Designing an antibody Fv against dodecin

The target is bacterial dodecin: MVEKTIELTGTSTSSIEEAVNVAIGRAAVTIQNLRRFRVKEIRGVVENGVVSQWHVTIDLSFVVSERVHE

The starting Fv, with each chain numbered sequentially: VH: EVQLLESGGGVVQPGGSLRLSCAASGFTSDISRTNWVRQAPGRGLEWVSAIFGLTGSIYYADSVKGRFTISRDNSKNTLYLQMNSLRAEDTAVYYCAKNVLEFGPGGEPTLIWYWGQGTLVTVSS VL: DIVMTQSPLSLPVTPGEPASISCRSSQSLQLVPGLTLLDWYLQKPGQSPQLLIYLVSNRFSGVPDRFSGSGSGTDFTLKISRVEAEDVGVYYCMQDLQLPVTFGQGTRLEIK

Predicted structure:
Amino acid sequence: MVEKTIELTGTSTSSIEEAVNVAIGRAAVTIQNLRRFRVKEIRGVVENGVVSQWHVTIDLSFVVSERVHE
Amino acid sequence: EVQLLESGGGVVQPGGSLRLSCAASGFTSDISRTNWVRQAPGRGLEWVSAIFGLTGSIYYADSVKGRFTISRDNSKNTLYLQMNSLRAEDTAVYYCAKNVLEFGPGGEPTLIWYWGQGTLVTVSS
Amino acid sequence: DIVMTQSPLSLPVTPGEPASISCRSSQSLQLVPGLTLLDWYLQKPGQSPQLLIYLVSNRFSGVPDRFSGSGSGTDFTLKISRVEAEDVGVYYCMQDLQLPVTFGQGTRLEIK
């Protein structure tokens, strides 16, 4: 079993959790066997004194078969 | 500019075989799922099979399991569909379609489907 | 399998007037809050499907702003604010929440 990692940024107007889940969900359409993630960075946009958007950058890991052929 | 080019369609008798090819070019992301989707004359769209680009996982619609085999040659950026034991019901235009995870300026993923022009497969006596 | 049901299946429209196409899924297409996996395609006569709207409401690059998508859960709508002759073709909704990918039956939009 080989585990690979990609970096994604998710965004949400509602929460950090939603931003992460949206990023992972979009990746799940094109990547099978997602396993774990690690948060690398959280940033936000402030408008009218409140957070208007969350930006969460994650490393997302998935498993690839050892028998990957050309 | 991205491109998907299908080839290999033609006329065969029931029980025969064909191999379709889909050549891809111009894609900057390799995070994708490449699909075969077919459309019988005058009918709607039916998903047939797919391969996930990074994991190599393969899936088939129930209507084609055991008869069709998807494969790829990454050195040529080409996807294949080997169609065996063909039936009249398999008559359709076959599209290669690629669902690509693309990244915007801030790294936000978007999902875009790209389609080829299609290749016609006719199964008749 | 998720069943996708469109209505109407035939939609004659006078040029310049609005059009609306409904799509209903047999189960929710929401994967998580903020992400619902529903796309709209147009297949013009003699052509392959072309993407119009992805993820419910996002217009694909080059799609005129007279096209808009909305909805949630199981009920979705494609609207054309002012139909033009170039809009003729068959419109499909598509879900990509789970395999097999499934499509609505198509809505044939025709002038008149």
């Amino acid at each position: 079993m080989v585990e690979k990692t990609i970096e994604l940024t998710g965004t949400s107007t509602s929460s950090i959790e939603e931003a992460v889940n949206v990023a992972i969900g979009r990746a799940a359409v094109t990547i099978q066997n997602l396993r774990r993630f690690r948060v690398k960075e959280i940033r936000g946009v402030v408008e009218n004194g409140v957070v208007s958007q969350w930006h969460v950058t994650i490393d997302l890991s998935f498993v690839v078969s050892e028998r990957v052929h050309e | 500019e991205v491109q998907l080019l299908e080839s290999g369609g033609g006329v065969v008798q029931p029980g025969g075989s064909l191999r379709l090819s889909c050549a891809a070019s111009g894609f900057t992301s390799d995070i994708s799922r490449t699909n075969w989707v077919r459309q019988a004359p005058g009918r709607g769209l039916e998903w047939v099979s797919a391969i996930f680009g990074l994991t190599g996982s393969i899936y088939y619609a129930d209507s084609v399991k055991g008869r069709f085999t998807i494969s790829r040659d990454n050195s040529k950026n080409t996807l294949y569909l080997q169609m065996n034991s063909l039936r009249a019901e398999d008559t359709a235009v076959y599209y290669c379609a690629k669902n690509v995870l693309e990244f915007g300026p801030g790294g936000e993923p978007t999902l875009i489907w790209y389609w080829g022009q299609g290749t016609l497969v006719t199964v008749s006596s | 399998d998720i069943v996708m049901t469109q209505s109407p299946l035939s939609l004659p429209v006078t040029p310049g007037e609005p059009a609306s196409i409904s799509c209903r899924s047999s189960q929710s297409l929401q994967l998580v809050p903020g992400l619902t996996l529903l796309d709209w395609y147009l297949q013009k006569p003699g052509q392959s499907p072309q993407l119009l709207i992805y993820l419910v409401s996002n217009r694909f690059s080059g799609v005129p702003d007279r096209f808009s998508g909305s909805g949630s859960g199981t009920d979705f709508t494609l609207k054309i604010s002012r139909v033009e002759a170039e809009d003729v073709g068959v419109y499909y909704c598509m879900q990509d929440l789970q395999l097999p990918v499934t499509f609505g039956q198509g809505t044939r939009l025709e002038i008149k």

All structures and binding effects described here are computed predictions, and none has been measured.

The first variant carries VL L35I, which is likely to be very detrimental to binding relative to the parent sequence, the best design so far. In CDR-L1, Leu35 lies against Val22, Gly25 and Arg26 of a target helix. Isoleucine loses Gly25, and nearby VL Val32 loses target Val22. Glycine leaves a shallow space on a helix, and leucine, which branches farther from its backbone than isoleucine, probably reaches into it more easily.

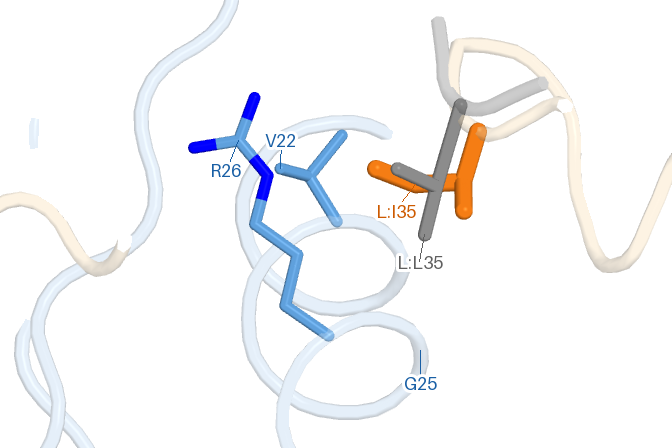
VL L35I beside target Val22, Gly25 and Arg26, with the old side chain gray, the new one orange and target residues blue, as in all the close-ups. In every panel, a dashed line is a polar contact in that particular model; the text follows the consensus of the predictions, so the two can differ.

The substitution VL V32L is classed as strongly affinity-reducing in the prediction. Val32, in the same loop, rests on target Asn21 and Val22, whereas leucine keeps only Asn21. The longer side chain apparently cannot settle against the hydrophobic Val22. Adding carbon does not necessarily add contact.

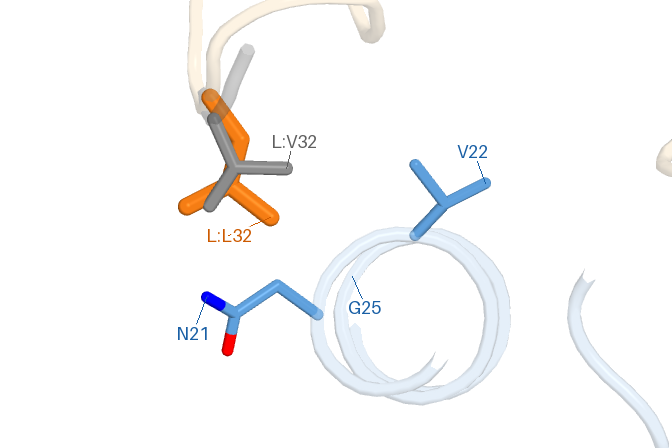
VL V32L with target Asn21, Val22 and Gly25.

With VH F52T in place, predicted binding is weaker than for the parent sequence. The ring of Phe52 in CDR-H2 covers target Thr30, Ile31 and Gln32, where the helix runs into a loop. Threonine offers a hydrogen bond to Gln32 instead, which seems a poor exchange for that broad packing surface.

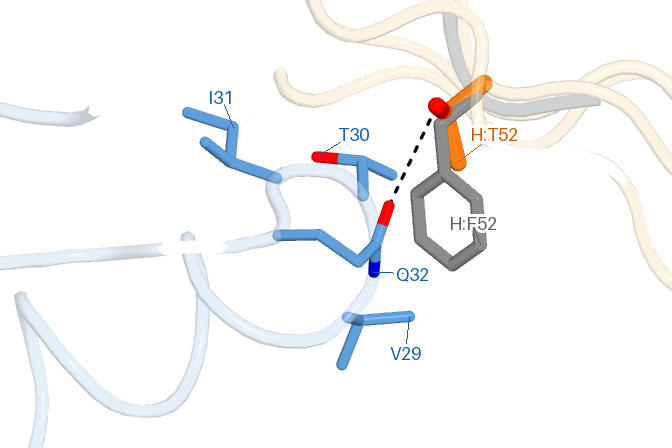
VH F52T with target Val29, Thr30, Ile31 and Gln32.

VH S32Y may leave the binder about as potent as the parent sequence. Ser32 in CDR-H1 only grazes target Thr30. Tyrosine packs against Thr30 and Ile31, while VH Arg33 gains hydrogen bonding to Thr30 through its backbone and VH Ile31 reaches target Phe62. However, VH Ile31 loses target Ile6, and VH Phe52 and Leu54 lose target Ile31. The gains and losses plausibly cancel.

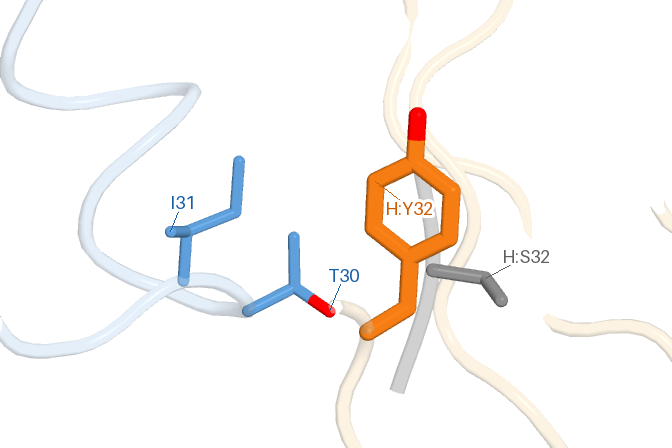
VH S32Y with target Thr30 and Ile31.

The VH L54V variant is predicted to be as good a binder as the parent sequence. Leu54 in CDR-H2 touches target Ile31 and Phe62, and the shorter valine retains only Phe62. VH Thr55 and Ser57 form hydrogen bonds to target Gln32, while Ser57, Phe52 and Leu101 of VH each give up some packing. The loop seems able to adjust to a smaller hydrophobic residue.

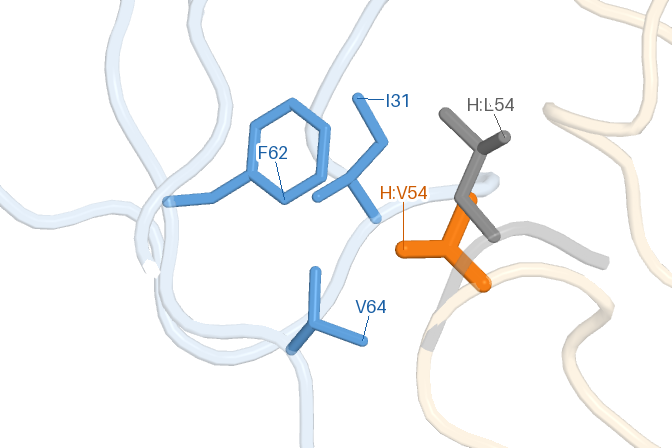
VH L54V with target Ile31, Phe62 and Val64.

Together, VH G107H and VL V32G are likely to be detrimental to binding. Gly107 in CDR-H3 makes a backbone-to-backbone hydrogen bond with Thr9 on a target strand, a residue that histidine merely brushes. Glycine at VL 32 has no side chain to pack on target Asn21 and Val22. VH Ile31 also loses target Ile6, and VH Glu108 loses its hydrogen bond to target Thr11. Either substitution could account for the decline.

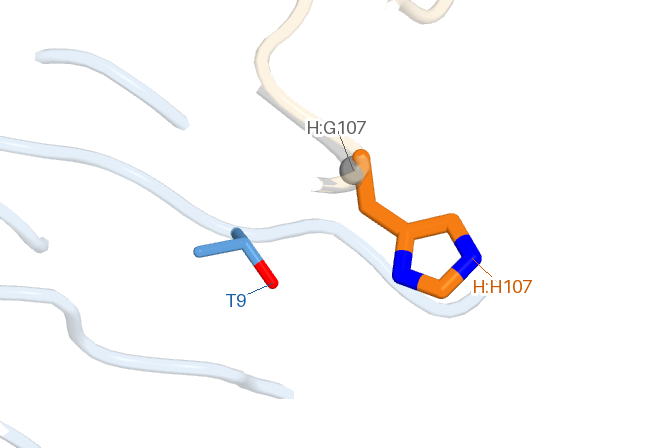
VH G107H with target Thr9.

The prediction classes VH S32Q as affinity-neutral. Glutamine, like serine, makes only glancing contact with target Thr30, so its longer polar side chain finds no new partner. VH Phe52 loses its packing on target Ile31, and VH Ser57 its packing on target Gln32, without evident cost.

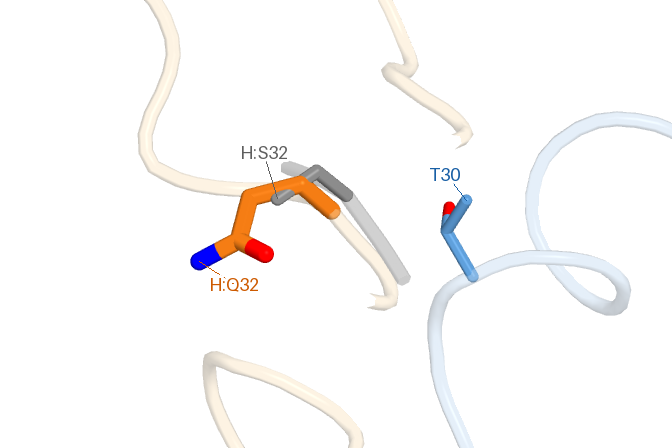
VH S32Q with target Thr30.

With VH N99V in place, binding is expected to be stronger than for the parent sequence. Asn99, at the base of CDR-H3, sits loosely by target Val29 and Thr30. Valine packs against Val29, although VH Pro109 loses some packing on target Arg26. A polar amide is costly to bury without hydrogen-bond partners, so a small hydrophobic residue probably suits this spot better. N99V joins the parent sequence.

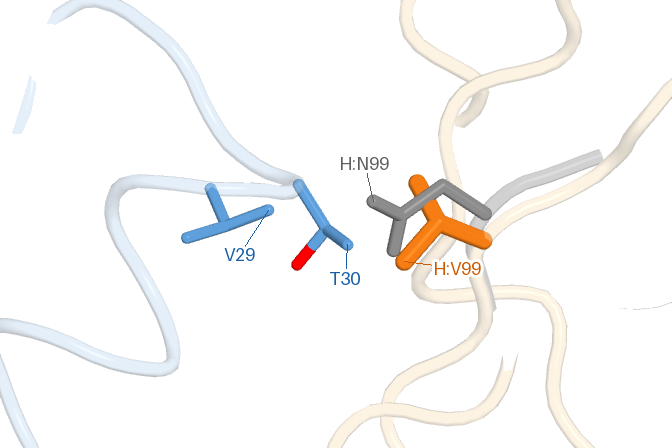
VH N99V with target Val29 and Thr30.

VH E108L may leave potency essentially unchanged. Glu108 in CDR-H3 packs against target Thr11, hydrogen-bonds to it and forms a salt bridge with target Arg26. Leucine does none of this and only skims target Thr9, Thr11 and His55. The contacts alone would suggest a loss, but a charged group must shed water to make such interactions, and their net value may be small.

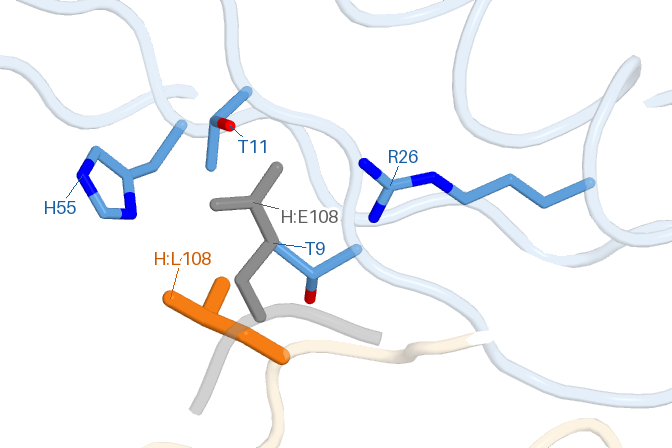
VH E108L with target Thr9, Thr11, Arg26 and His55.

The VH I31Y variant is predicted to be a better binder than the parent sequence. Tyrosine preserves this CDR-H1 position's packing on target Ile6 and Ile31 and adds a hydrogen bond from its backbone to target Thr30. VH Val99 now packs on Thr30, and VH Thr55 and Ser57 hydrogen-bond to target Gln32. In exchange, VH Phe52 loses target Ile31, and Thr55 stops packing on target Gln32 and Phe62. The ring may seat the loop more favorably while still covering the hydrophobic patch. I31Y is carried forward alongside N99V.

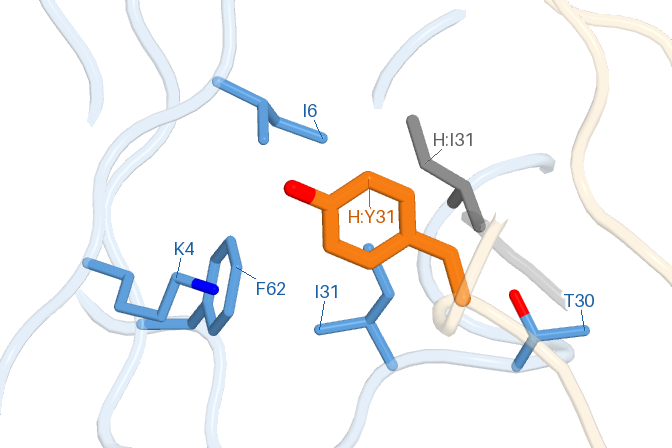
VH I31Y with target Lys4, Ile6, Thr30, Ile31 and Phe62.

The pair VH S32A and VH L101I is likely to reduce binding. Alanine grazes target Thr30 as serine does, and isoleucine retains leucine's packing on target Arg26 and Ala27. The differences lie farther along CDR-H3, where Gly106 and Gly107 lose their backbone hydrogen bonds to target Thr9 and Glu108 loses its salt bridge to Arg26. Branching close to the backbone at position 101 may shift the loop, but neither substitution is tested alone.

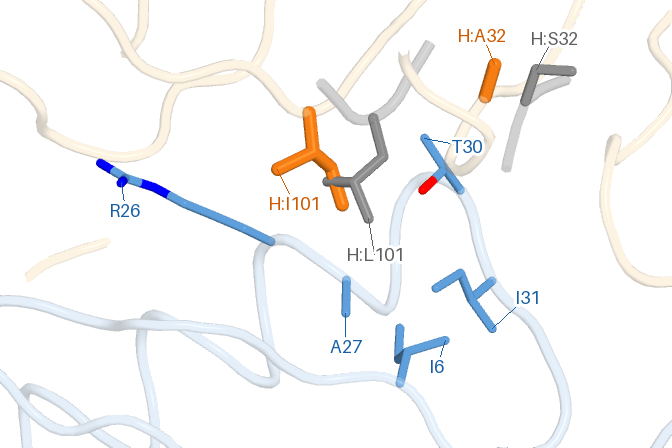
VH L101I and VH S32A with target Ile6, Arg26, Ala27, Thr30 and Ile31.

VH F52Y falls in the affinity-neutral class of predictions. Tyrosine packs on target Thr30 and Gln32 just as phenylalanine does in the current parent sequence, and its hydroxyl adds no bond. Taken with F52T, this suggests that the aromatic ring is what the position needs.

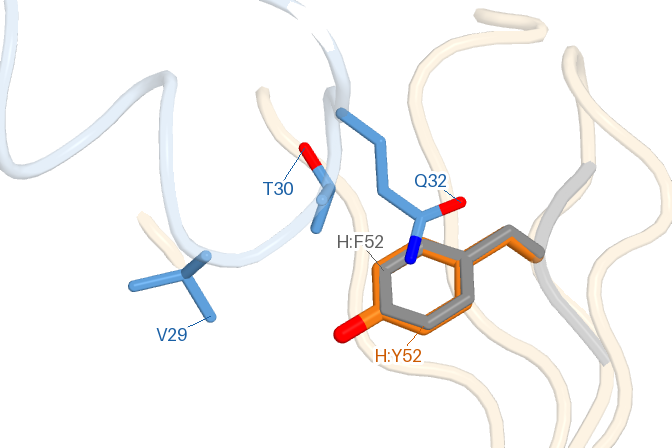
VH F52Y with target Val29, Thr30 and Gln32.

With VH S57R in place, modelled binding is about the same as for the parent sequence. Ser57 in CDR-H2 hydrogen-bonds to target Gln32, whereas arginine packs against it. One modest contact appears to replace another, and the new positive charge makes no salt bridge.

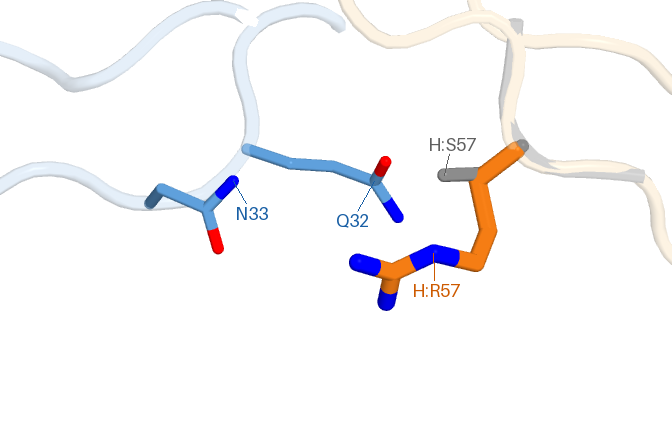
VH S57R with target Gln32 and Asn33.

VH Y59Q may yield a binder of equal potency. Tyr59 in CDR-H2 also hydrogen-bonds to target Gln32. Glutamine makes no lasting contact with the target, and the bond from VH Ser57 to Gln32 disappears too. These bonds probably contribute little, perhaps because water can satisfy the same groups.

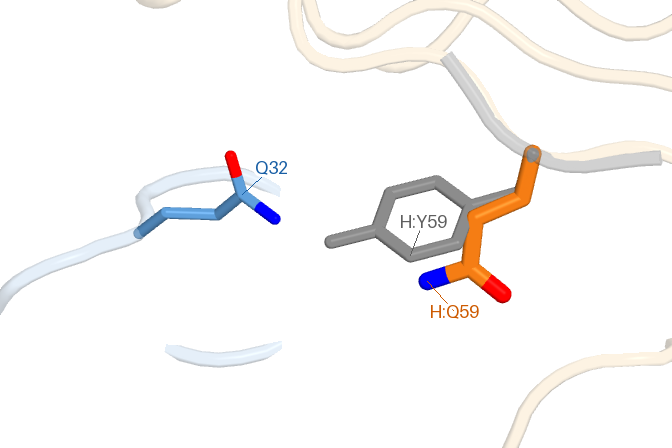
VH Y59Q with target Gln32.

The VH S32T variant is expected to bind as well as the parent sequence. Despite its extra methyl group, threonine stays at the fringe of target Thr30. Tyrosine, glutamine and threonine are each neutral here, which points to a permissive position, and serine remains.

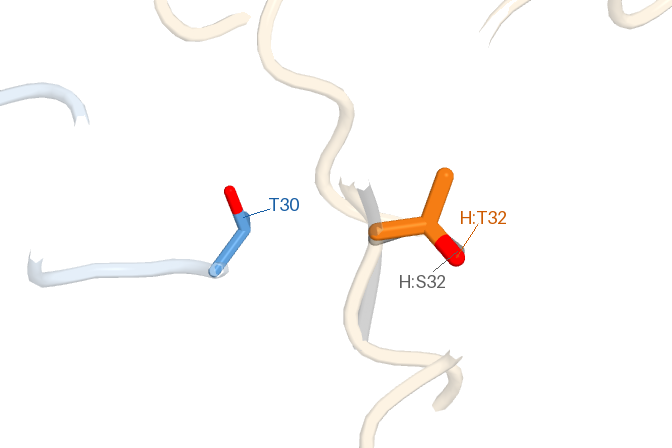
VH S32T with target Thr30.

Combining VH Y31Q with VL V32S is likely to be highly detrimental to binding. Glutamine keeps target Ile6 but loses tyrosine's packing on target Ile31 and the backbone hydrogen bond to Thr30. Serine only brushes target Asn21 and Val22, where valine packs. VH Thr55 trades its hydrogen bond to target Gln32 for packing, VH Tyr59 gains packing on Gln32, and VH Val99 on target Val29. These gains seem unable to offset polar replacements at two hydrophobic contacts, whose separate costs are unknown.

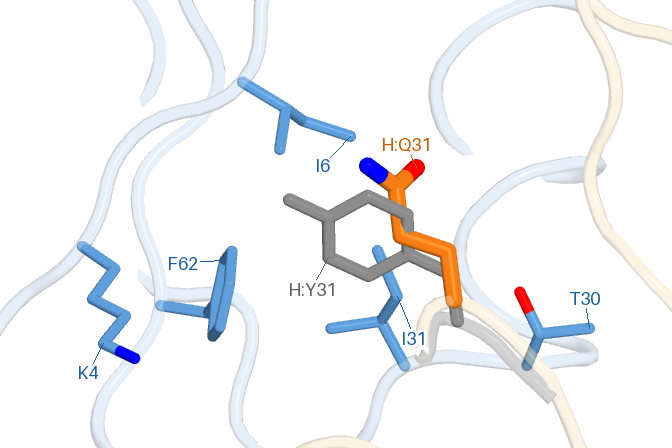
VH Y31Q with target Lys4, Ile6, Thr30, Ile31 and Phe62.

The double substitution VH R33Y and VH P109L is classed as sharply affinity-reducing in the prediction. Arg33 in CDR-H1 hydrogen-bonds to the backbone of target Val29, and tyrosine replaces that bond with packing on Val29 and Thr30. Pro109 in CDR-H3 lies against target Leu8, Ala23 and Arg26. Leucine keeps Leu8, Arg26 and the backbone hydrogen bond to Arg26, but loses Ala23. VH Leu101 gains target Thr30, while VH Glu108 loses its bonds to target Thr11 and Arg26. Since E108L is neutral, the missing arginine bond or a poorer fit at 109 is a more plausible cause, though the two cannot be separated.

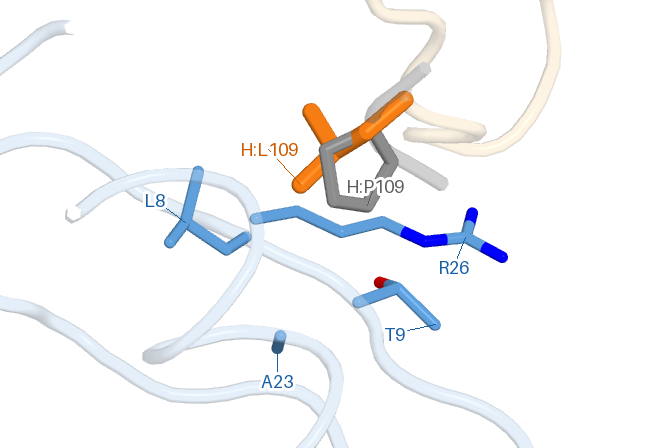
VH P109L with target Leu8, Thr9, Ala23 and Arg26.

With VH P109N and VL L37F in place, predicted binding is stronger than for the parent sequence. Asn109 gives up packing on target Ala23 and Arg26 but retains Leu8 and the backbone hydrogen bond to Arg26. Unlike proline, it has a backbone NH, and it pairs with the backbone of target Thr9, while its side chain hydrogen-bonds to the backbones of Thr9 and Ala23. In CDR-L1, Phe37 packs on target Val29 as leucine does. VH Val99 and VL Leu35 gain packing on target Val29 and Val22, respectively, and VH Gly106 loses its bond to Thr9. Linking the target's strand and helix through asparagine is an attractive explanation, but the larger ring at VL 37 may contribute too. Both substitutions are kept.

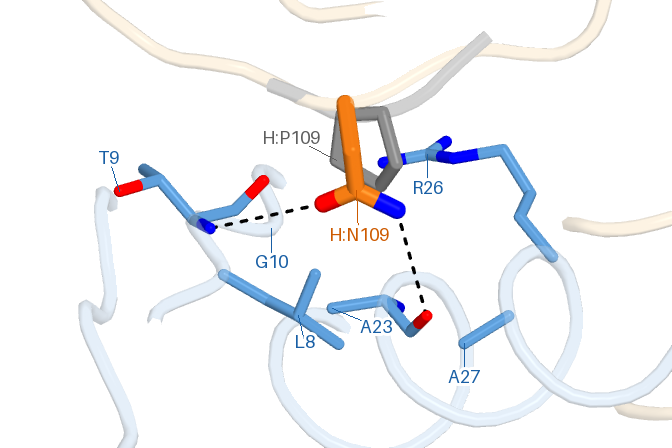
VH P109N with target Leu8, Thr9, Gly10, Ala23, Arg26 and Ala27.

The best design overall therefore carries VH I31Y, N99V and P109N together with VL L37F. It is predicted to bind far better than the starting Fv, and its interface is modelled with confidence.

Its sequence is: VH: EVQLLESGGGVVQPGGSLRLSCAASGFTSDYSRTNWVRQAPGRGLEWVSAIFGLTGSIYYADSVKGRFTISRDNSKNTLYLQMNSLRAEDTAVYYCAKVVLEFGPGGENTLIWYWGQGTLVTVSS VL: DIVMTQSPLSLPVTPGEPASISCRSSQSLQLVPGLTFLDWYLQKPGQSPQLLIYLVSNRFSGVPDRFSGSGSGTDFTLKISRVEAEDVGVYYCMQDLQLPVTFGQGTRLEIK

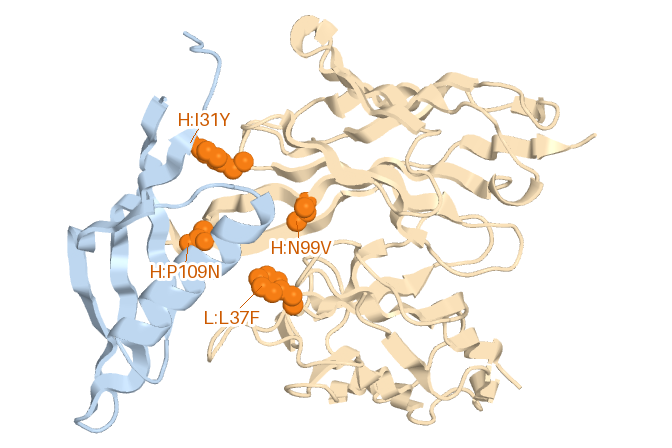
The whole final complex, with the target pale blue, the binder pale orange and the side chains that differ from the start as orange spheres.

For dodecin, the predictions favor closely fitted hydrophobic side chains along the helix from Asn21 to Thr30. Valine at VL 32 and leucine at VL 35 suit the surface around target Val22 and Gly25, where even conservative replacements are expected to be costly. Target Val29 is well served by valine at VH 99, with VH Leu111 and VL Phe37 alongside and VH Arg33 bonding to its backbone. Aromatic rings are favored around the end of the helix: tyrosine at VH 31 over target Ile6 and Ile31, and phenylalanine or tyrosine at VH 52 over target Thr30 and Gln32.

Between strand and helix, the best predicted design uses VH Leu101 and Phe103 for packing and VH Asn109 to bond with the backbone of target Thr9 and Ala23, although the evidence there comes from paired substitutions. VH 32, 54, 57, 59 and 108 each tolerate the single changes tried, with no predicted gain. The predictions argue against reshaping VL 32 or 35, removing the ring at VH 52, putting polar residues on hydrophobic contacts, and pulling CDR-H3 away from the backbone of target Thr9.